# Fitting a nanobody to a MafI family immunity protein

How can one binding surface cover oily side chains and still satisfy the polar groups between them? That is the problem posed by this site on a MafI family immunity protein from Acinetobacter. A helix rich in leucine and isoleucine lies near a loop that mixes aromatic, acidic and nonpolar residues, and both expose backbone groups that need hydrogen-bond partners once water is displaced.

The target sequence, which may be one domain of the protein: MNNILIESISIEKLKKLLNENSAHDLDIFEDVNSLVFKLDSISLETDLYEVLVYVCKIDVLSVNNLKIAYYKTIFDMDYNIIDDFFVTLMD

The starting nanobody: EVQLVESGGGLVQPGRSLTLSCAASGFTSRPNVMGWYRQAPGKQRELVAAIFGGNTVYADSVKGRFTISRDNAKNSIYLQMNSLRPEDTALYYCAAVQKYSLDDYWGQGTQVTVSS

Computed backbone of the complex, before any changes:
Amino acid sequence: MNNILIESISIEKLKKLLNENSAHDLDIFEDVNSLVFKLDSISLETDLYEVLVYVCKIDVLSVNNLKIAYYKTIFDMDYNIIDDFFVTLMD
Amino acid sequence: EVQLVESGGGLVQPGRSLTLSCAASGFTSRPNVMGWYRQAPGKQRELVAAIFGGNTVYADSVKGRFTISRDNAKNSIYLQMNSLRPEDTALYYCAAVQKYSLDDYWGQGTQVTVSS
Repeated sequence: MNNILIESISIEKLKKLLNENSAHDLDIFEDVNSLVFKLDSISLETDLYEVLVYVCKIDVLSVNNLKIAYYKTIFDMDYNIIDDFFVTLMD
Repeated sequence: EVQLVESGGGLVQPGRSLTLSCAASGFTSRPNVMGWYRQAPGKQRELVAAIFGGNTVYADSVKGRFTISRDNAKNSIYLQMNSLRPEDTALYYCAAVQKYSLDDYWGQGTQVTVSS
């Protein structure tokens, strides 16, 4: 069962990242306001950080429903964000 | 039994303020992620604000007008709603995530109506 609250937090952080950075610097060549955010997964994992973490992956879709990037947010068990990744997919 | 109980809703005039409260009980460990959602008639449920670790997030539509806060001793969160507008009219829900769980827990909701 997906965790709606963690998804919502991750989407708000992604929106902030897109507002605070040049789209060109993120290799995003579409209008940021036209992008669609879709949850890919939320999981409890141990192998990335030697401690238990939540990993939330949000796909970034173009207006044509093409996945052009993804965003990961990593939460510790006290729900601090300990890492995040914005990854633009290559051609 | 896990319970989230919202209170503080009501009918208010535009430009006025309300404070919502949500008390959490029955969790095996204190929930460290809590938040407020709202749903207006005919609209999808939307995040209003969340508090998680030492951080907060707000929906753009409420930023600068609403403030989420937490009292860990009472296992409670609050939503201070200032400069209320008719479009803030909605059923407001409290939500929480328990440590080591992927499930959200939800309250019953408290109605906020902003009307002349």

All structures here are predicted, and every effect on binding is a computed judgment of the modelled interface, not a measurement. Residues are numbered sequentially along each chain, without an antibody numbering scheme. Each variant is made from the template, meaning the best design so far, and is compared with it. Replacements are always in the binder, whose binding loops are CDR1, CDR2 and CDR3.

## The binding loops and the target's N-terminus

What does Asp103Ala do to CDR3, where the aspartate only grazes target Met1? The variant ranks lower and cannot be placed on the target with confidence, so Asp103 stays. So faint a contact does not explain the result. The aspartate may help shape its own loop.

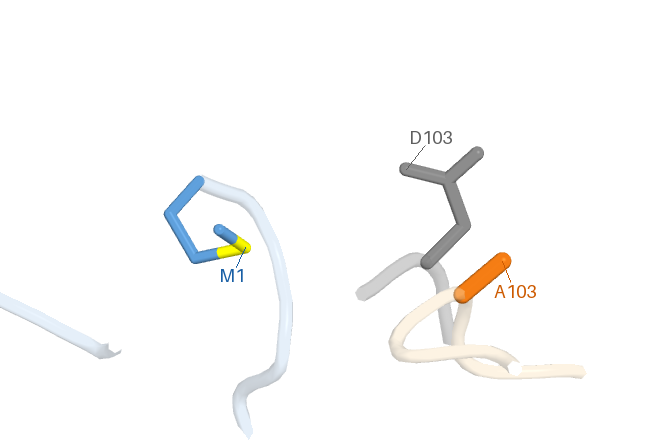
Asp103Ala near target Met1, with the old side chain in gray, the new one in orange and target residues in blue, as in all the close-ups. In every panel, a dashed line is a polar contact in that particular model; the description keeps to bonds found in a majority of the models.

How do Val33Leu, Phe52Ala and Leu102Tyr fare together? Val33 in CDR1 rests on target Leu5 and Tyr79, Phe52 in CDR2 on target Ile9 and Ile81, and Leu102 in CDR3 on target Leu44 and Tyr54. The combination ranks higher and becomes the template.

Leu33 keeps the valine's partners and adds target Ile6, Ala52 retains only target Ile81, and Tyr102 just brushes target Met1 and Asn2. Elsewhere, binder Leu47 reaches target Ile9, while binder Gly53 and Asn55 gain hydrogen bonds to the backbone of target Tyr79 and Ile81, respectively. Binder Asn32, Lys99 and Tyr100 lose some packing. The longer leucine may fill the nonpolar patch better, and removing the phenyl ring may let CDR2 settle closer, but this variant cannot separate the effects.

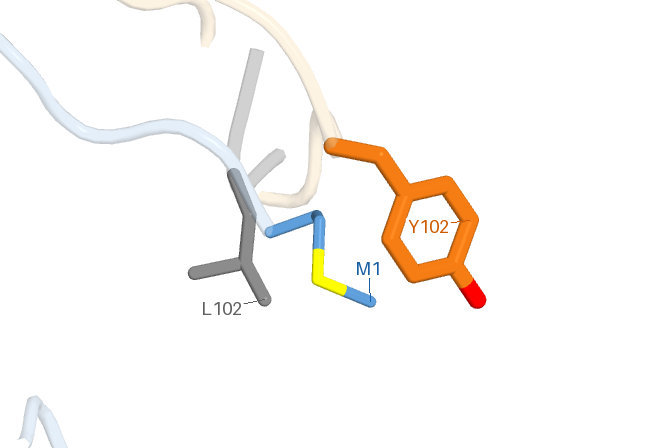
Leu102Tyr near target Met1, with the old binder laid onto the new pose.

What comes of combining Asn32Asp, Tyr102Pro and Asp104Pro? Asn32 lightly touches target Asp78 and Tyr79, and Tyr102 skims target Met1 and Asn2. Asp104 lies against target Asn3 and Ile4 and hydrogen-bonds to the latter's backbone. This variant ranks far lower.

Asp32 puts a negative charge near target Asp78, and Pro104 loses the backbone bond, although Pro102 meets target Met1 and bonds to target Asn3. Binder Leu33, Leu47 and Ala52 also give up nonpolar contacts. Charge repulsion, the lost bond and a loop stiffened by prolines could all contribute.

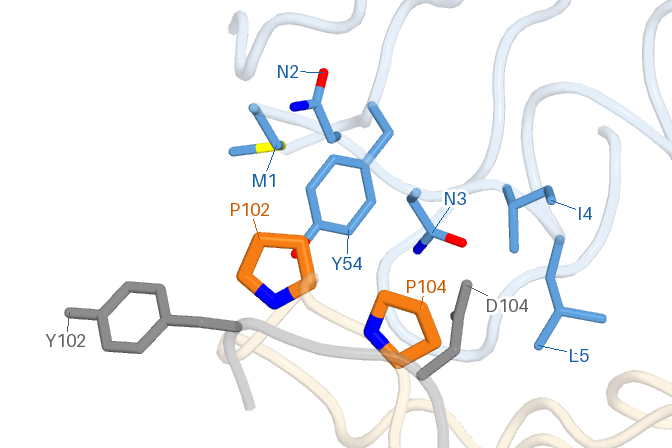
Tyr102Pro and Asp104Pro with target Met1, Asn2, Asn3, Ile4, Leu5 and Tyr54.

## CDR2 and the edges of the site

Does Val57Ile make a difference where the valine lies against target Ile9 and Glu12? The ranking is about the same, and the template keeps valine. Isoleucine holds those contacts and extends to target Ile81. Binder Ala52 already covers that residue, which may be why further contact adds little.

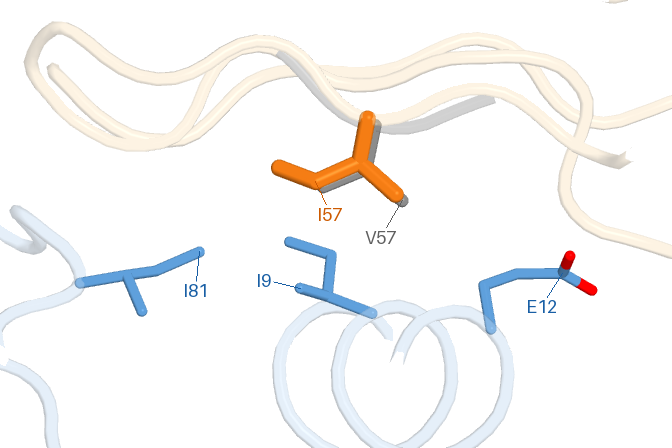
Val57Ile with target Ile9, Glu12 and Ile81.

What about Gln98Glu, at a CDR3 position with no consistent target contact? It ranks about level with the template, which stays unchanged. The glutamate only grazes target Tyr79, so the new charge appears to find no useful partner in this setting.

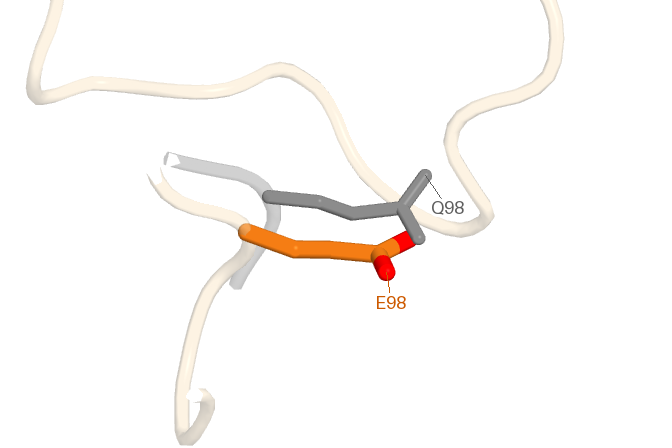
Gln98Glu, with no target residue close enough to be drawn.

How does the design respond to Leu33Ile, Gly53Lys and Tyr58Phe? Leu33 sits against target Leu5, Ile6 and Tyr79, Gly53 bonds backbone to backbone with target Tyr79, and Tyr58 brushes target Glu12. The variant ranks far lower, and no reliable arrangement of the complex emerges. Isoleucine branches nearer the backbone than leucine and may fit poorly, while lysine could crowd a turn that glycine makes easily. No single replacement can be blamed.

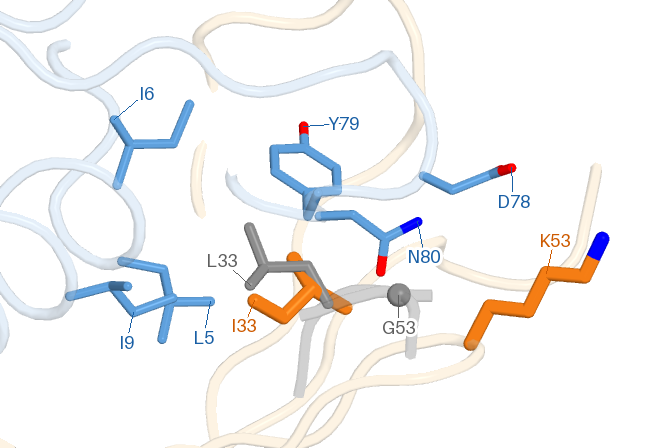
Leu33Ile and Gly53Lys with target Leu5, Ile6, Ile9, Asp78, Tyr79 and Asn80.

What happens with Tyr58Lys, given the tyrosine's faint contact with target Glu12? The ranking hardly moves, and tyrosine stays. Lysine could in principle pair with that glutamate, but in the model it too makes only a glancing contact. Opposite charges at a watery edge probably gain little unless they are held together.

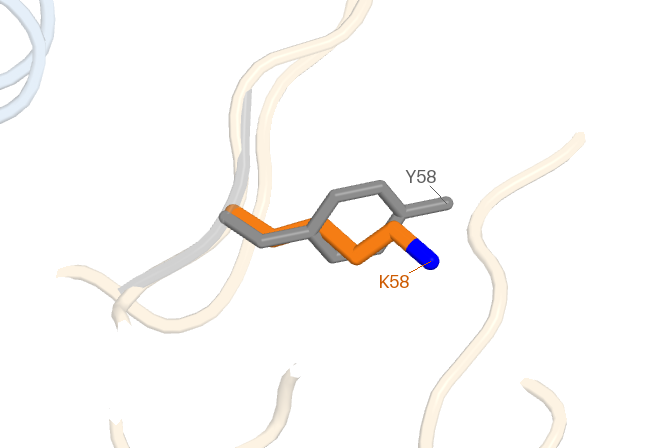
Tyr58Lys, with no target residue near enough to be shown.

Where does a variant with Gly35Arg, Tyr58Met and Tyr102Arg land? The old residues touch the target only lightly: Gly35 at target Leu5, Tyr58 at target Glu12, and Tyr102 at target Met1 and Asn2. It ranks far lower, with no dependable placement on the target. One possibility is that position 35 has no room for a long, charged side chain beside the target's leucine, though the other replacements may share responsibility.

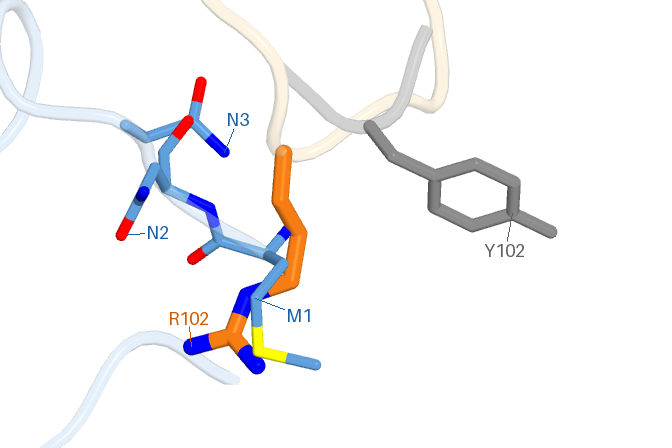
Tyr102Arg with target Met1, Asn2 and Asn3, the variant laid onto the earlier design's pose.

## Along the target's exposed backbone

What is the effect of Asp104Glu, where the aspartate contacts target Asn3 and Ile4 and bonds to the latter's backbone? The variant ranks higher, and Glu104 joins the template.

Glutamate preserves those contacts and also bonds to the backbone of target Leu5, as aspartate does in the starting design. Binder Lys99 gains a backbone hydrogen bond to target Tyr79, and binder Tyr102 settles against target Asn3 and Ile6. The first turn of a helix exposes backbone NH groups that suit a carboxylate. The extra methylene probably lets the acid reach them while the rest of CDR3 sits more comfortably.

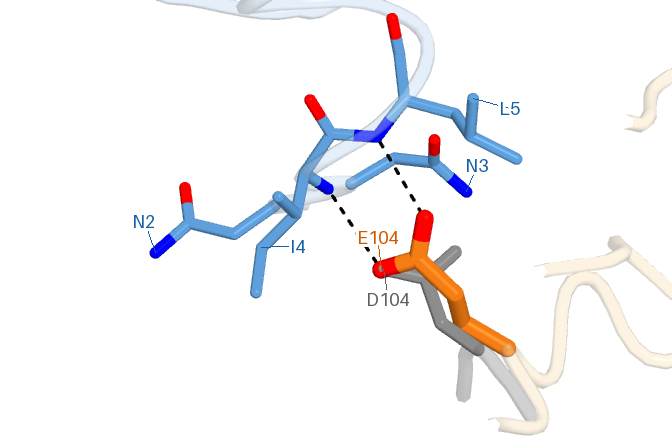
Asp104Glu with target Asn2, Asn3, Ile4 and Leu5.

How does Tyr102Glu compare, now that the tyrosine lies across target Met1, Asn3, Ile6 and Tyr54? It ranks lower. Of those partners, glutamate keeps only target Met1, and binder Lys99 loses its backbone bond to target Tyr79. A broad ring seems to cover this largely nonpolar surface better than a smaller, charged side chain that favors water.

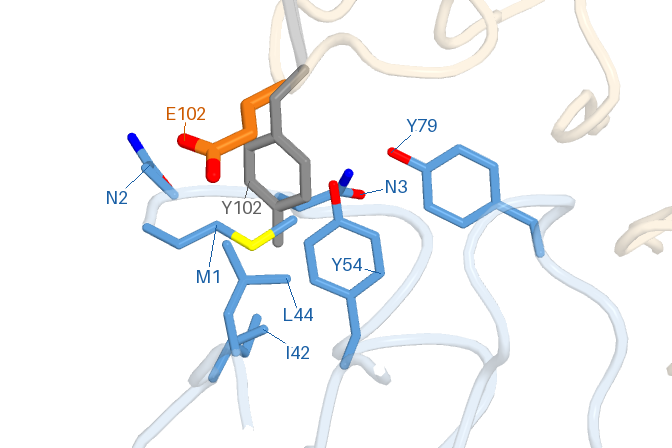
Tyr102Glu with target Met1, Asn2, Asn3, Ile42, Leu44, Tyr54 and Tyr79.

And Asn55Thr, where the CDR2 asparagine both touches target Ile81 and hydrogen-bonds to its backbone? The result is a lower rank. Threonine still touches that isoleucine but does not make the bond, and binder Gly53 and Gly54 lose their backbone bonds to target Tyr79 and Asn80. The asparagine's longer reach likely anchors this whole turn against the target loop.

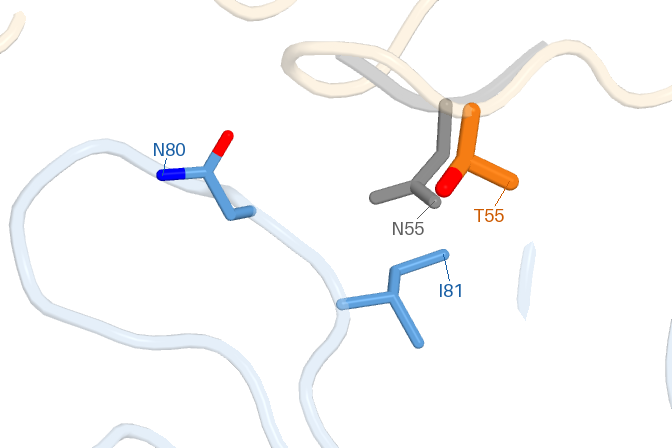
Asn55Thr with target Asn80 and Ile81.

## Around target Leu5 and Tyr79

What follows from Leu33Glu, Gly35Ala and Tyr58Phe? Leu33 nestles among target Leu5, Ile6 and Tyr79, while Gly35 skims target Leu5 and Tyr58 skims target Glu12. Together they rank far lower, leaving the binder's position uncertain. Burying a carboxylate among nonpolar side chains is a plausible cause, although the added methyl at position 35 and the lost hydroxyl at 58 are not tested separately.

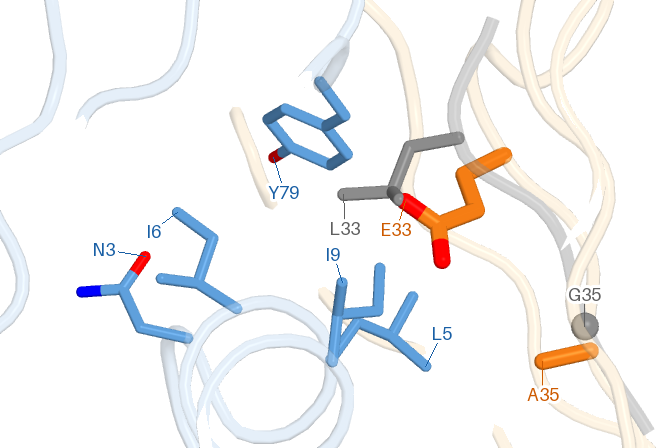
Leu33Glu and Gly35Ala with target Asn3, Leu5, Ile6, Ile9 and Tyr79.

Does Ala96Tyr matter, when the alanine scarcely reaches target Leu5? The rank is essentially unchanged, so alanine remains. Tyrosine makes the same marginal contact despite its size, which suggests that the side chain points mostly away from the target.

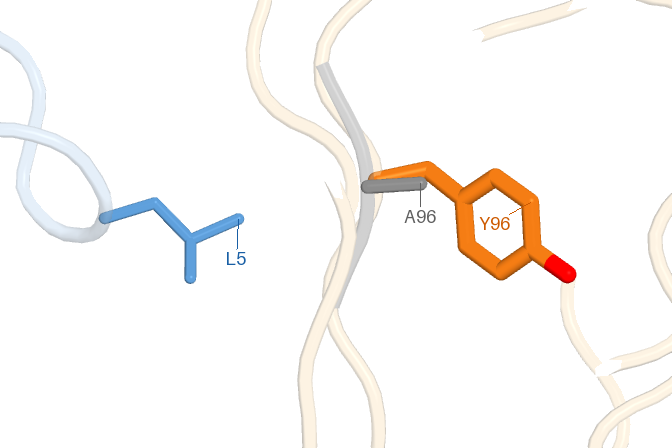
Ala96Tyr with target Leu5.

How do Gly53Thr, Val97Leu and Tyr102Phe perform as a set? Gly53 shares a backbone bond with target Tyr79, Val97 rests on target Leu5 and Tyr79, and Tyr102 covers target Met1, Asn3, Ile6 and Tyr54. The set ranks far lower.

Phe102 keeps the ring's contacts, adds target Ile42 and makes a backbone bond to target Asn3. Leu97 trades target Leu5 for target Asn3 and Ile6, and binder Asn32 gains contacts with target Asp78 and Tyr79. However, binder Thr53 and Asn55 lack the bonds to the target backbone, and binder Leu33 and Ala52 lose packing. Disruption of CDR2 may outweigh the gains, though the replacements cannot be judged individually.

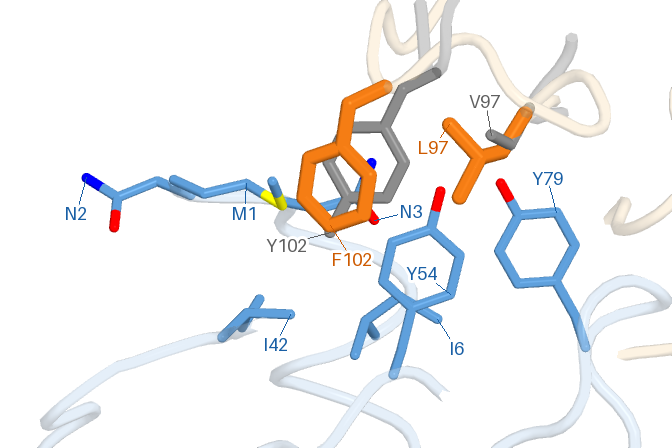
Tyr102Phe and Val97Leu with target Met1, Asn2, Asn3, Ile6, Ile42, Tyr54 and Tyr79.

What does Leu33Lys do on its own, where leucine meets target Leu5, Ile6 and Tyr79? It ranks far lower and yields no trustworthy model of the complex. Lysine has a hydrocarbon stem, but its charged tip is costly to remove from water, and this patch probably offers nothing in return.

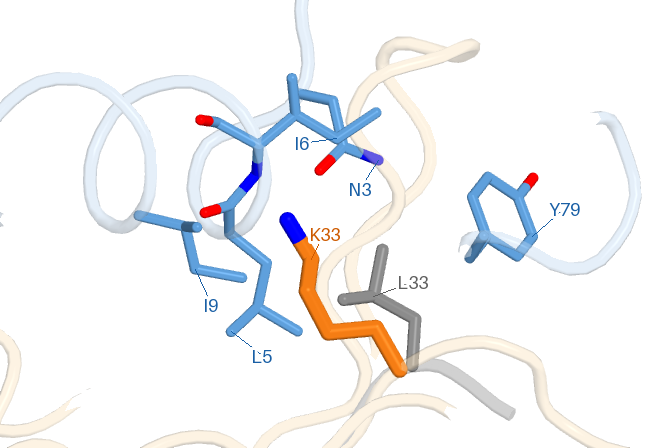
Leu33Lys with target Asn3, Leu5, Ile6, Ile9 and Tyr79, the variant laid onto the earlier design's pose.

What if Asn32Lys, Val97Trp and Lys99Ile come together? Asn32 grazes target Asp78, and Val97 touches target Leu5 and Tyr79. Lys99 lies against target Asp78 and Tyr79, forming a salt bridge with the former and a backbone bond with the latter. The variant ranks far lower, and its placement is unresolved. Isoleucine cannot make the salt bridge and tryptophan may overfill the valine's space, but neither explanation is isolated.

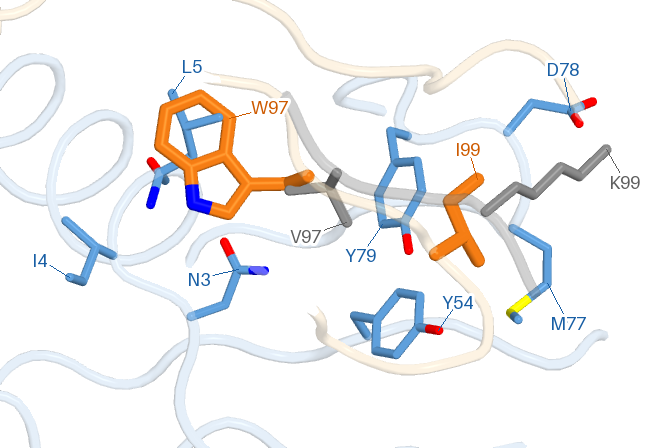
Lys99Ile and Val97Trp with target Asn3, Ile4, Leu5, Tyr54, Met77, Asp78 and Tyr79, the variant laid onto the earlier design's pose.

How does Gln98Glu fare on the template carrying Glu104, where the glutamine brushes target Tyr79? Here it ranks higher and is carried forward. Glu98 itself still only brushes that residue, but binder Tyr102 gains contact with target Tyr79 and a hydrogen bond to the backbone of target Met1. The benefit may therefore be indirect, through the shape of CDR3. Since the same replacement is neutral alongside Asp104, its value appears to depend on the rest of the loop.

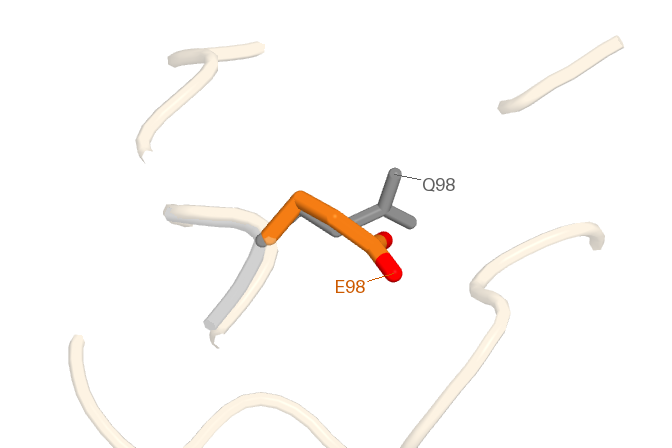
Gln98Glu, with no target residue within drawing distance.

What does Leu33Val, a return to the starting residue, do where leucine contacts target Leu5, Ile6 and Tyr79? The reversal ranks far lower. Valine touches the same residues, yet packing is lost between binder Leu47 and target Ile9, binder Ala95 and target Leu5, and binder Tyr102 and target Ile6. The binder may have to shift for the shorter side chain to reach. This isolates the value of Leu33 in the present template and suggests that it contributes to the earlier gain made with Ala52 and Tyr102.

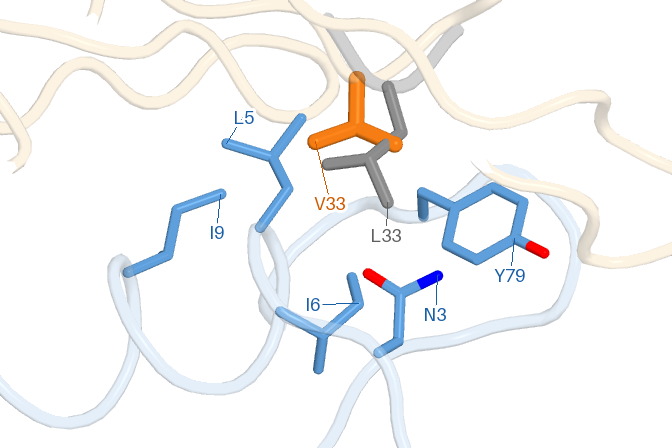
Leu33Val with target Asn3, Leu5, Ile6, Ile9 and Tyr79.

What results from Val57Leu, Ala95Met and Ala96Trp? Val57 now lightly touches target Ile9, Glu12 and Ile81, while Ala95 sits against target Leu5 and Ala96 just reaches it. This combination ranks far lower, with no confidently predicted complex. Because position 57 tolerates isoleucine and position 96 tolerates tyrosine, crowding by Met95 is a reasonable suspect, though an unproven one.

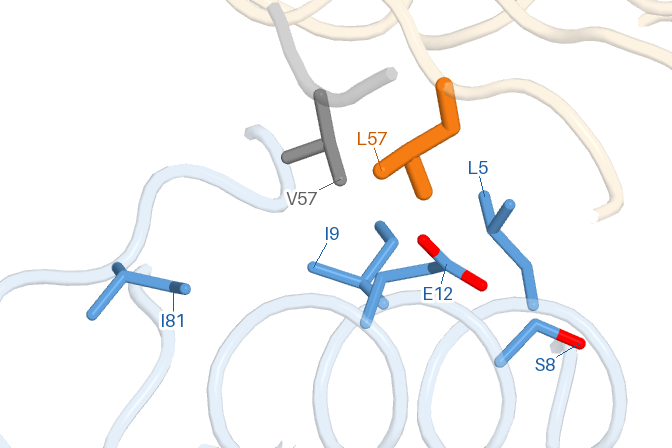
Val57Leu with target Leu5, Ser8, Ile9, Glu12 and Ile81.

## The whole interface

The best design overall carries Val33Leu, Phe52Ala, Gln98Glu, Leu102Tyr and Asp104Glu. It ranks far higher than the starting nanobody, and its interface is predicted with confidence.

Its sequence: EVQLVESGGGLVQPGRSLTLSCAASGFTSRPNLMGWYRQAPGKQRELVAAIAGGNTVYADSVKGRFTISRDNAKNSIYLQMNSLRPEDTALYYCAAVEKYSYDEYWGQGTQVTVSS

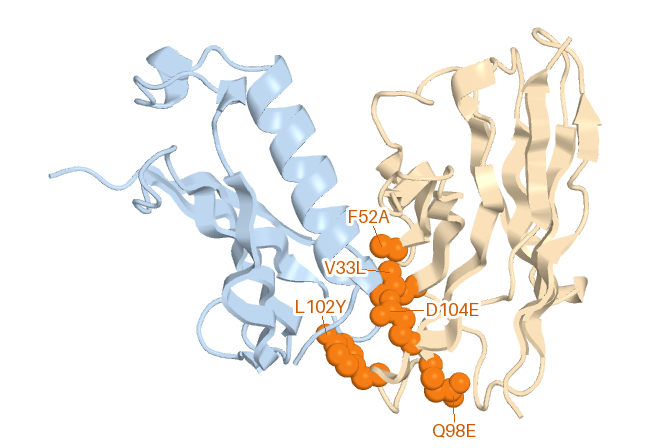
The whole final complex, with the target in pale blue, the binder in pale orange and side chains that differ from the start as orange spheres.

What does this target want from a binder? The predictions favor a closely fitted nonpolar surface over its N-terminal helix. The clearest preference is leucine at binder position 33, spanning target Leu5, Ile6 and Tyr79. Binder Leu47, Ala50, Ala95 and Trp106 cover more of the helix, and binder Tyr37 adds both packing and hydrogen bonds. At position 102, tyrosine is favored over glutamate, its ring reaching from the target's N-terminus to target Tyr54 and Tyr79.

Around that core, the predictions favor polar groups that reach the target's backbone: glutamate at 104 for the start of the helix, and asparagine at 55, beside Gly53 and Gly54, for the loop from target Tyr79 to Ile81. Binder Lys99 supplies a salt bridge to target Asp78, while binder Asp103 and, alongside Glu104, Glu98 seem to help indirectly.

The predictions argue against a charged or shorter side chain at 33, and against giving up Asn55 or Asp103. With less certainty, since these replacements come in groups, they also disfavor added bulk at 35, 53, 95 and 97, and prolines at 102 and 104.